User: The target is an IS3 family transposase from Bacillaceae, possibly just one domain of it, and the binder is a nanobody.

Target: NILDRNFQSDRPLEKLVTDITYLPYGQKQLYLSSILDLYNGEVIAFTIGDKQDTAFVLDTLDQLPMLPENCVLHSDQGSVYTSYEYQKAVKTKGITMSMSRKGTPADNASIESFHSSLKSETFYLNSLESTTTTIVEQTVETYIHYYNNIRIQTKLNNQPPVTYRQLAA

Starting nanobody: EVQLQASGGGLVQPGGSLRLSCAASGIIIGIAIMSWYRQAPGKQREVVATILFSGYTEYQDSVEGRFTISRDMAKNTVYLQMNSLKPEDTAVYFCNALTLSSRSGNYWGQGTQVTVSS

Co-folded model of the target and the binder:
Amino acid sequence: NILDRNFQSDRPLEKLVTDITYLPYGQKQLYLSSILDLYNGEVIAFTIGDKQDTAFVLDTLDQLPMLPENCVLHSDQGSVYTSYEYQKAVKTKGITMSMSRKGTPADNASIESFHSSLKSETFYLNSLESTTTTIVEQTVETYIHYYNNIRIQTKLNNQPPVTYRQLAA
Amino acid sequence: EVQLQASGGGLVQPGGSLRLSCAASGIIIGIAIMSWYRQAPGKQREVVATILFSGYTEYQDSVEGRFTISRDMAKNTVYLQMNSLKPEDTAVYFCNALTLSSRSGNYWGQGTQVTVSS
């Protein structure tokens, strides 16, 4: 665990975290793959899909902008993240990979908090038994926009993540 | 065509109250994220209060406890009740709608001026 429980970040794109969560609706399920910047909790990449394979998480990884040297990406030990293909892609981007220890409660508090907020604040997703895949995707996309640009966070001097980053620049 | 019509601004003394209204047409506010923003002279526009399609509400820390966002689904209208107004609340207030869409679902109303002065 290269982060060694140090998830505090002093600048954008220094320490990132990634995870997959499920998005249930009716008798169906989608998956959300996200990468968050620990500097301000901003969602900087995401993919919605019906499979949680290596291609799914690679698509999310490919959305990352130009990264500074020594950027660390933290994940759990899920099979998609431990795969050779993913590890190679991460290394090719100059990223140092960090992983939670097996059986350890998630060292990913920030991304778990984001997933929890998405689900609880979009009560709509949990109650739509007859909705469509498209509506679920649009709801998640709309929520992420809100989360990044509108949702106030006390930790960020009562600013949304994007505003916090822009004011510090 | 989406239209957001903000109204209810005015001049008020410190400690006073105002109620802003944002009447929407071309969208259903119950399936949108509705926000009030404000912009004071020389400052960037900032979010003040938001209500999600789920009914969940969020407030800027400086107004929490004093401002209340609400909506009337029958009138397709969002409100901002502003109590215990302070001079620092002086700004142009804007209504915003973020709709469920794969593109261009972000709509703004015209501003309404709120001035808190003796």

Where do they meet?

Advisor: Mainly on target helices bearing Glu121, Thr122 and the stretch from Gln138 to Ile150. Numbering runs sequentially along each chain, without an antibody scheme. All structures and binding effects here are predicted by computation, not measured.

User: What does I33F/L98T/S101A do? Binder Ile33 and Leu98 rest against target Thr142 and Tyr146, Leu98 also meets His145, and Ser101 grazes Gln138.

Advisor: It underperforms the starting design in silico, with no reliable binding pose. Phenylalanine may crowd the helix, or threonine may cover it poorly.

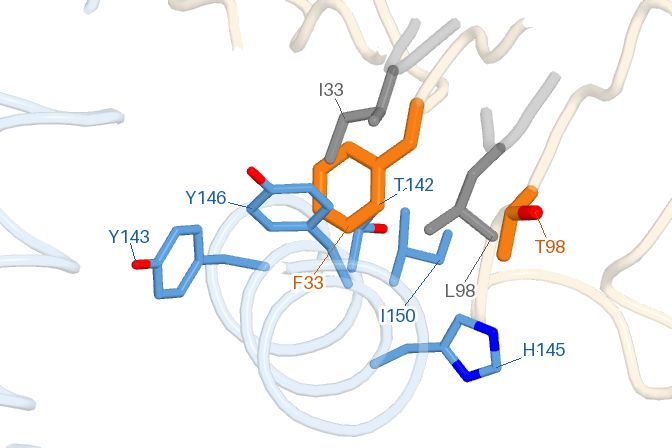
I33F and L98T near target Thr142, His145 and Tyr146, with old side chains gray, new ones orange and target residues blue. Throughout, dashed lines are the polar contacts of just the one model drawn; some don't hold up in repeat predictions, and the text doesn't count them.

User: And L52Y/Y59I/S102N? Binder Leu52 nestles against target Glu121, Tyr143 and Tyr146, while Tyr59 brushes Ile152 and Ser102 brushes Gln138 and Glu141.

Advisor: This design also underperforms in silico, and its placement is uncertain. Tyrosine may be too bulky for leucine's niche.

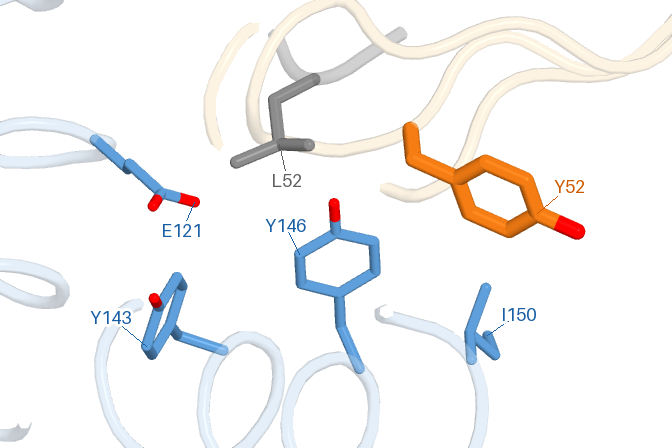
L52Y beside target Glu121, Tyr143 and Tyr146.

User: L52R/Y59F/L98M changes both of those binder leucines, which flank target Tyr146, along with Tyr59 near Ile152. How does it fare?

Advisor: In silico it underperforms the start, without a dependable pose. Arginine could bring charge into a spot suited to a compact hydrophobe, though the other replacements may contribute.

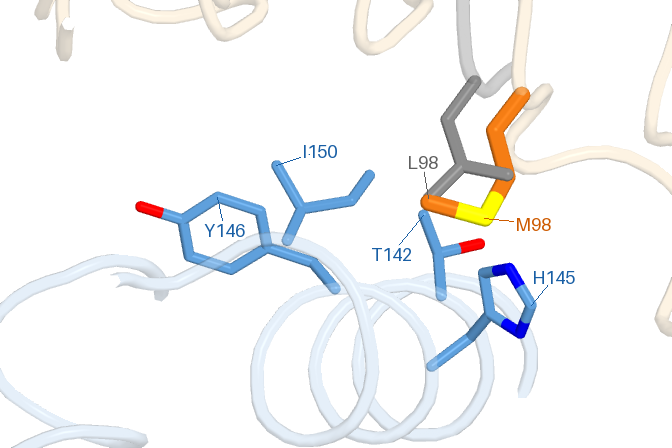
L98M near target Thr142, His145 and Tyr146.

User: What about Y56V/S101F? Binder Tyr56 lies against target Glu121, and Ser101 skims Gln138.

Advisor: The pair underperforms in silico, leaving the docking unresolved. Valine may be too short to cover Glu121 as a ring does.

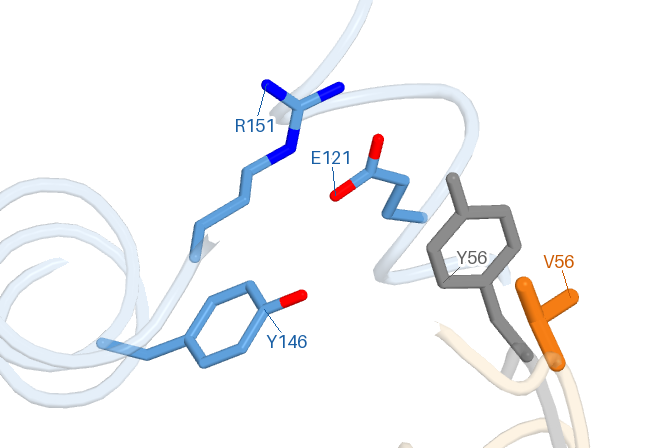
Y56V laid onto the earlier pose, near target Glu121, Tyr146 and Arg151.

User: In I33W/S35V/Y56R, the old binder residues meet target Thr142 and Tyr146, the edge of Ile150, and Glu121, respectively. What happens?

Advisor: It underperforms in silico, and no trustworthy arrangement emerges. Arginine might complement Glu121, but losing the ring at 56 or adding bulk at 33 could outweigh that.

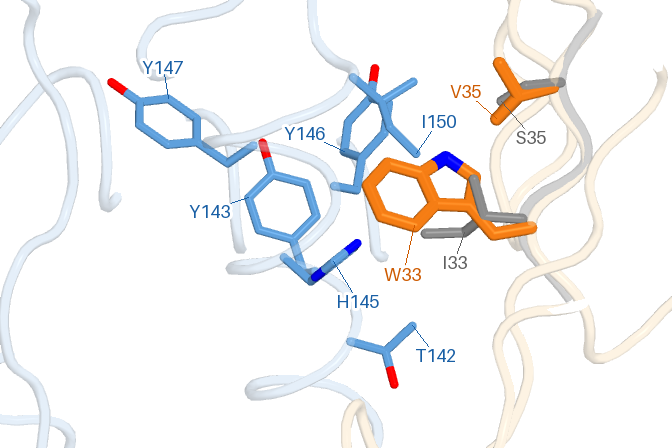
I33W and S35V laid onto the earlier pose, near target Thr142, Tyr146 and Ile150.

User: And S54T/E58L/S102R? Binder Ser54 hydrogen-bonds to the target's Glu121 backbone, Glu58 grazes Tyr146 and Ile152, and Ser102 skims Gln138 and Glu141.

Advisor: These replacements underperform in silico, with the binder's position left in doubt. Threonine keeps a hydroxyl, but its methyl might disturb the bond's geometry.

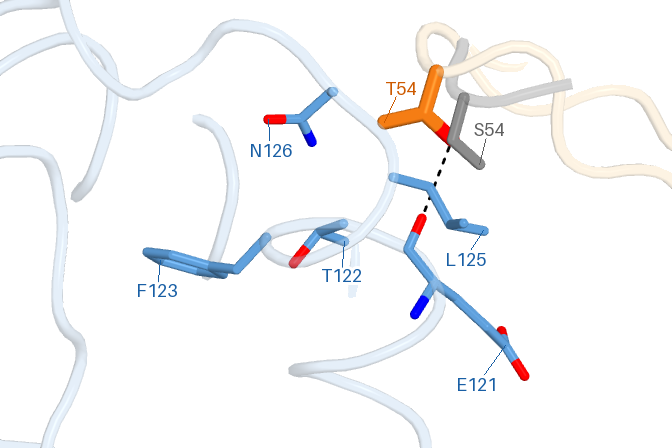
S54T near target Glu121 and Thr122.

User: How about L52R/E58L/S101T? Binder Leu52 adjoins the target's Tyr143 and Tyr146, while Glu58 and Ser101 lightly touch Tyr146 and Gln138, respectively.

Advisor: It underperforms in silico and lacks a credible pose, so the start remains the best design so far. Both designs with Arg52 fare this way, which suggests a poor fit without isolating it.

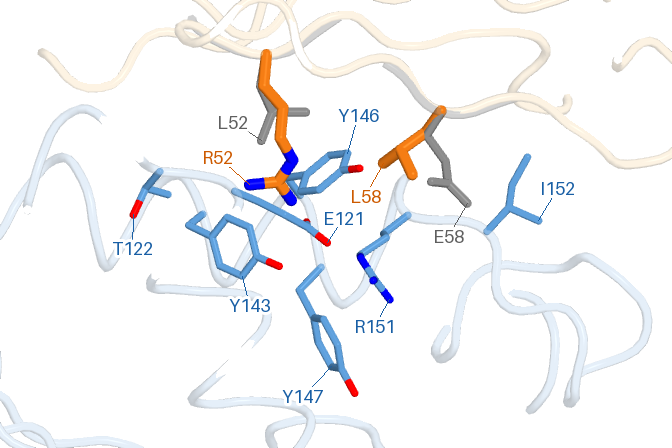
L52R and E58L laid onto the earlier pose, near target Glu121, Tyr143, Tyr146 and Ile152.

User: What does E58P/T99W do? Binder Glu58 brushes target Tyr146 and Ile152, and Thr99 just reaches Thr142.

Advisor: It outperforms the start by a wide margin in silico and becomes the best design so far. Trp99 lies against target Gln138 and Thr139, while Pro58 only grazes Tyr146. Binder Leu100 gains contact with Glu141 and a backbone hydrogen bond to Thr142, and Phe53 reaches Thr142, although Asp61 no longer rests on Asn158. The broad indole plausibly anchors CDR3 on the helix, but proline may help too.

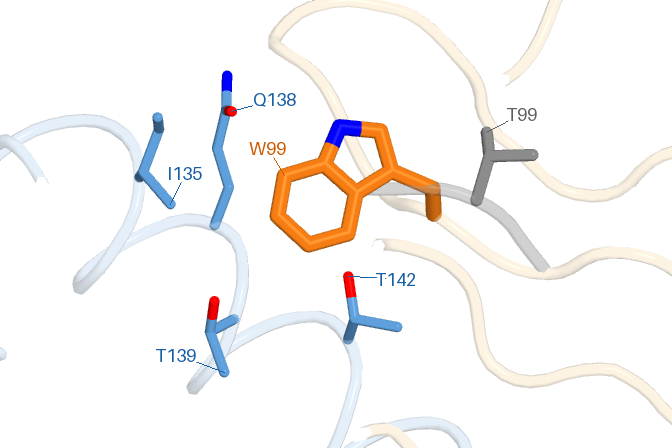
T99W beside target Ile135, Gln138, Thr139 and Thr142.

User: Building on that, what about I33V/Y56F? Binder Ile33 contacts target Thr142 and Tyr146, and Tyr56 contacts Glu121.

Advisor: In silico it roughly matches the best design so far and is not kept. Both new residues retain those contacts, suggesting that isoleucine's extra carbon and tyrosine's hydroxyl add little here.

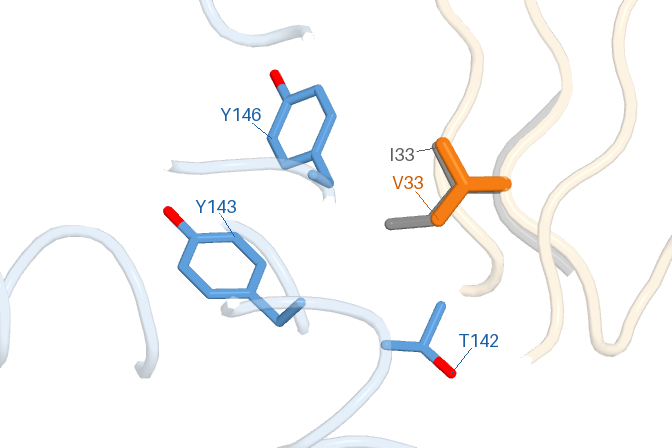
I33V near target Thr142, Tyr143 and Tyr146.

User: And F53N/S101R? Binder Phe53 covers target Thr122, Thr139 and Thr142, while Ser101 grazes Gln138.

Advisor: This pair outperforms the best design so far in silico and is carried forward. Asn53 merely brushes Thr139, whereas Arg101 settles against Gln138. Binder Asp61 loses a hydrogen bond to Asn158. Arginine's reach may more than repay the lost ring, although the two effects cannot be separated.

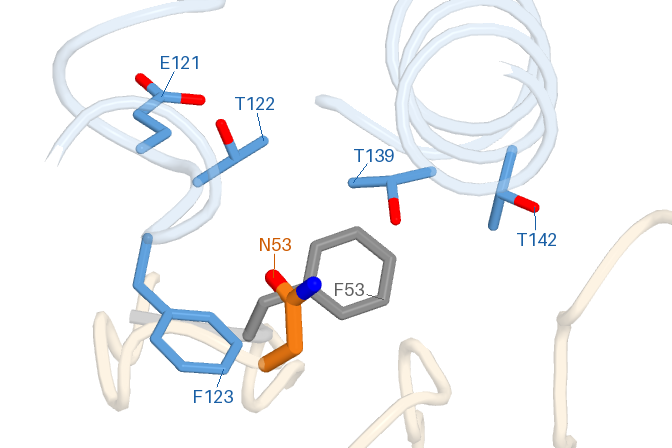
F53N near target Thr122, Thr139 and Thr142.

User: What follows from N53L/W99S? Binder Asn53 skims target Thr139. Trp99 now spans Ile135, Gln138, Thr139 and Thr142, and hydrogen-bonds to Gln138.

Advisor: The design underperforms heavily in silico. Ser99 makes no lasting contact, and Leu53 only grazes Gln138 and Thr142. Binder Pro58 moves against Tyr146, but Leu98 loses Thr142 and Tyr146, and Gln60 loses Ile152. Removing the indole probably loosens the surrounding interface.

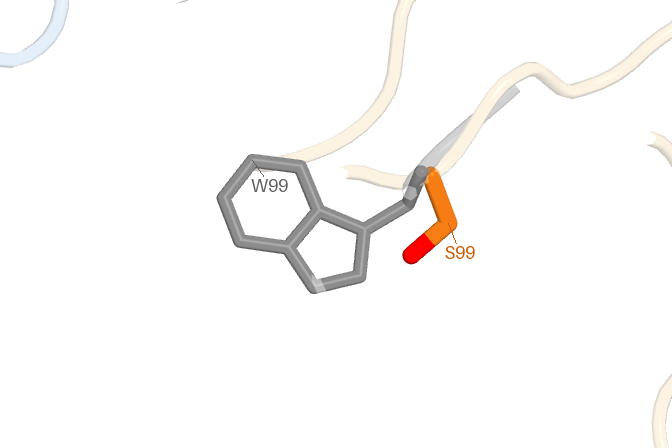
W99S, with the old binder laid onto the new pose and no target residue close enough to draw.

User: And L52A/W99L/R103S? Binder Leu52 meets target Glu121, Tyr143 and Tyr146, Trp99 spans Ile135 to Thr142, and the Arg103 backbone hydrogen-bonds to Glu141.

Advisor: In silico it greatly underperforms the best design so far, with no convincing pose. Shrinking both Leu52 and Trp99 likely removes too much buried surface.

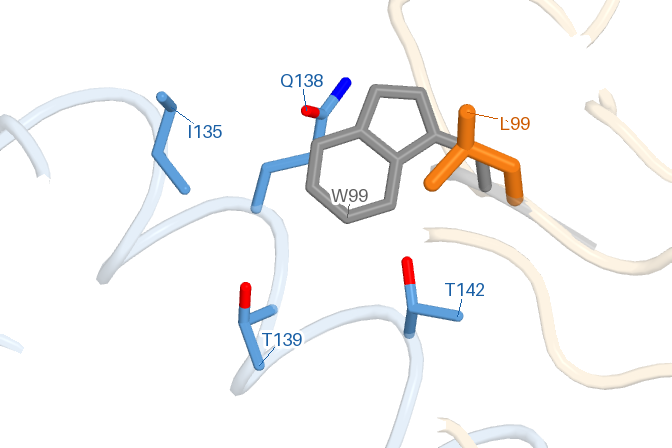
W99L near target Ile135, Gln138, Thr139 and Thr142.

User: What about I33V/R103S? Binder Ile33 sits against target Thr142 and Tyr146, and Arg103 has that backbone bond to Glu141.

Advisor: It underperforms in silico. Val33 keeps its contacts, but Ser103 makes no steady ones. Binder Trp99 slips off Thr139 and Thr142, and Gln60 off Ile152. Since valine appeared tolerated earlier, I suspect that serine shifts the loop.

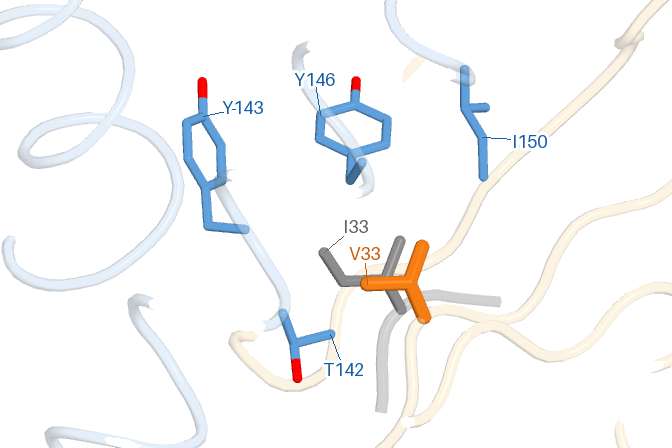
I33V beside target Thr142, Tyr146 and Ile150.

User: How does L100R/S102L fare? Binder Leu100 lies across target Glu141, Thr142 and His145, with a backbone bond to Thr142, and Ser102 brushes Glu141.

Advisor: These replacements underperform the best design so far in silico. Arg100 keeps only the backbone bond, Leu102 has no stable contact, and Trp99 loses Thr139. Leucine at 100 probably fits this shallow patch better than a long, charged chain.

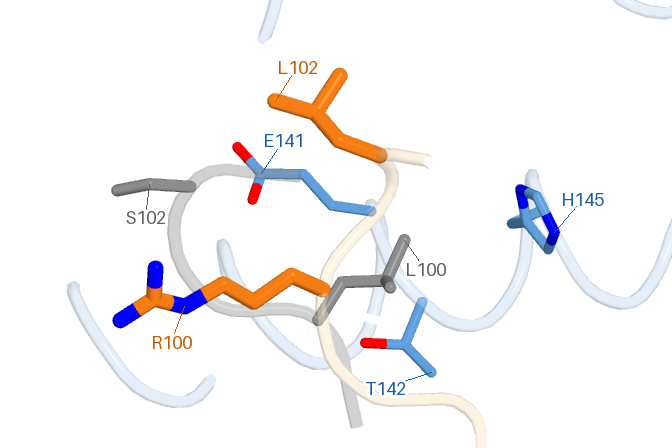
L100R and S102L near target Glu141, Thr142 and His145.

User: And I31L/S102G/R103G? Binder Ile31 has no steady target contact, Ser102 grazes target Glu141, and Arg103 bonds to it through the backbone.

Advisor: In silico this outperforms the best design so far and takes its place. Both glycines form backbone hydrogen bonds to Glu141, Leu100 adds one to Gln138, and Leu31 brushes Ile135. Binder Val47 and Gln60 lose Ile152, and Leu98 loses Thr142. Glycine may let the loop bend its amides toward Glu141, so an arginine side chain at 103 seems unnecessary.

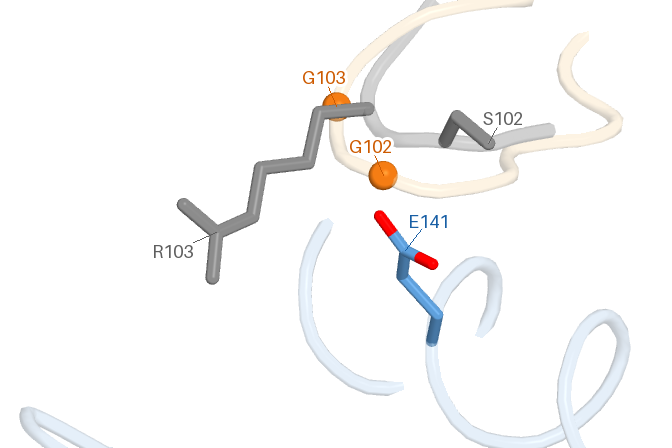
S102G and R103G beside target Glu141.

User: What does Y56F/L100E/N106S do? Binder Tyr56 rests on target Glu121, and Asn106 skims His145. Leu100 covers Glu141, Thr142 and His145, with backbone bonds to Gln138 and Thr142.

Advisor: It underperforms in silico and is set aside. Phe56 keeps Glu121 and adds Leu125, while Ser106 loses touch. Glu100 retains the packing and hydrogen-bonds to His145, but loses the Gln138 bond. Binder Val47 and Leu98 regain their lost contacts, yet Trp99 leaves Ile135 and Thr139, and Gly102 releases Glu141. Repulsion between Glu100 and target Glu141 may displace the loop.

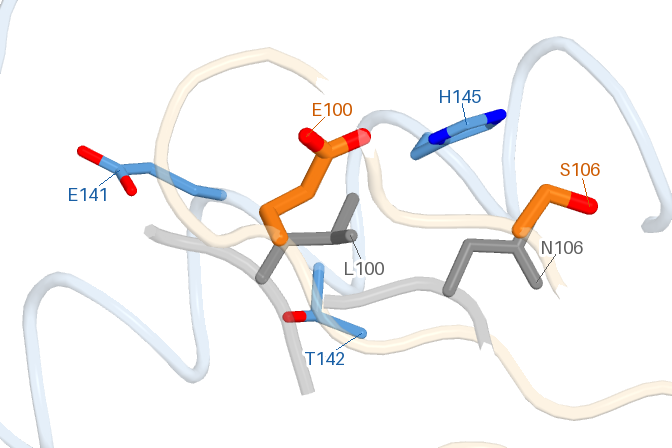
L100E and N106S near target Glu141, Thr142 and His145.

User: Which design is best overall?

Advisor: The one carrying I31L/F53N/E58P/T99W/S101R/S102G/R103G. It far outperforms the start in silico, with a confidently predicted interface.

Final nanobody: EVQLQASGGGLVQPGGSLRLSCAASGIIIGLAIMSWYRQAPGKQREVVATILNSGYTPYQDSVEGRFTISRDMAKNTVYLQMNSLKPEDTAVYFCNALWLRGGSGNYWGQGTQVTVSS

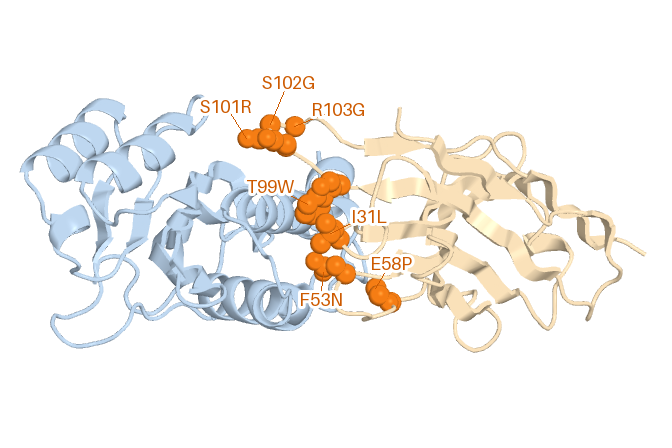
The final complex, with the target pale blue, the binder pale orange and side chains that differ from the start as orange spheres.

User: So what does this target want from a binder?

Advisor: The predictions favor a CDR3 fitted closely to the target helix from Ile135 to His145. That means tryptophan at binder position 99 over Ile135, Gln138 and Thr139, leucines at 98 and 100 against His145, arginine at 101 along Gln138, and glycines at 102 and 103 offering their backbones to Glu141.

Around target Tyr146, they favor compact residues such as binder Ile33, Thr50 and Leu52, with Val47 on Ile150. Target Glu121 suits an aromatic ring at 56 and a hydrogen bond from Ser54.

They argue against shrinking Trp99, placing charge at 100, enlarging 33 or replacing Leu52. Because replacements always come in groups here, each preference for a single position remains an inference.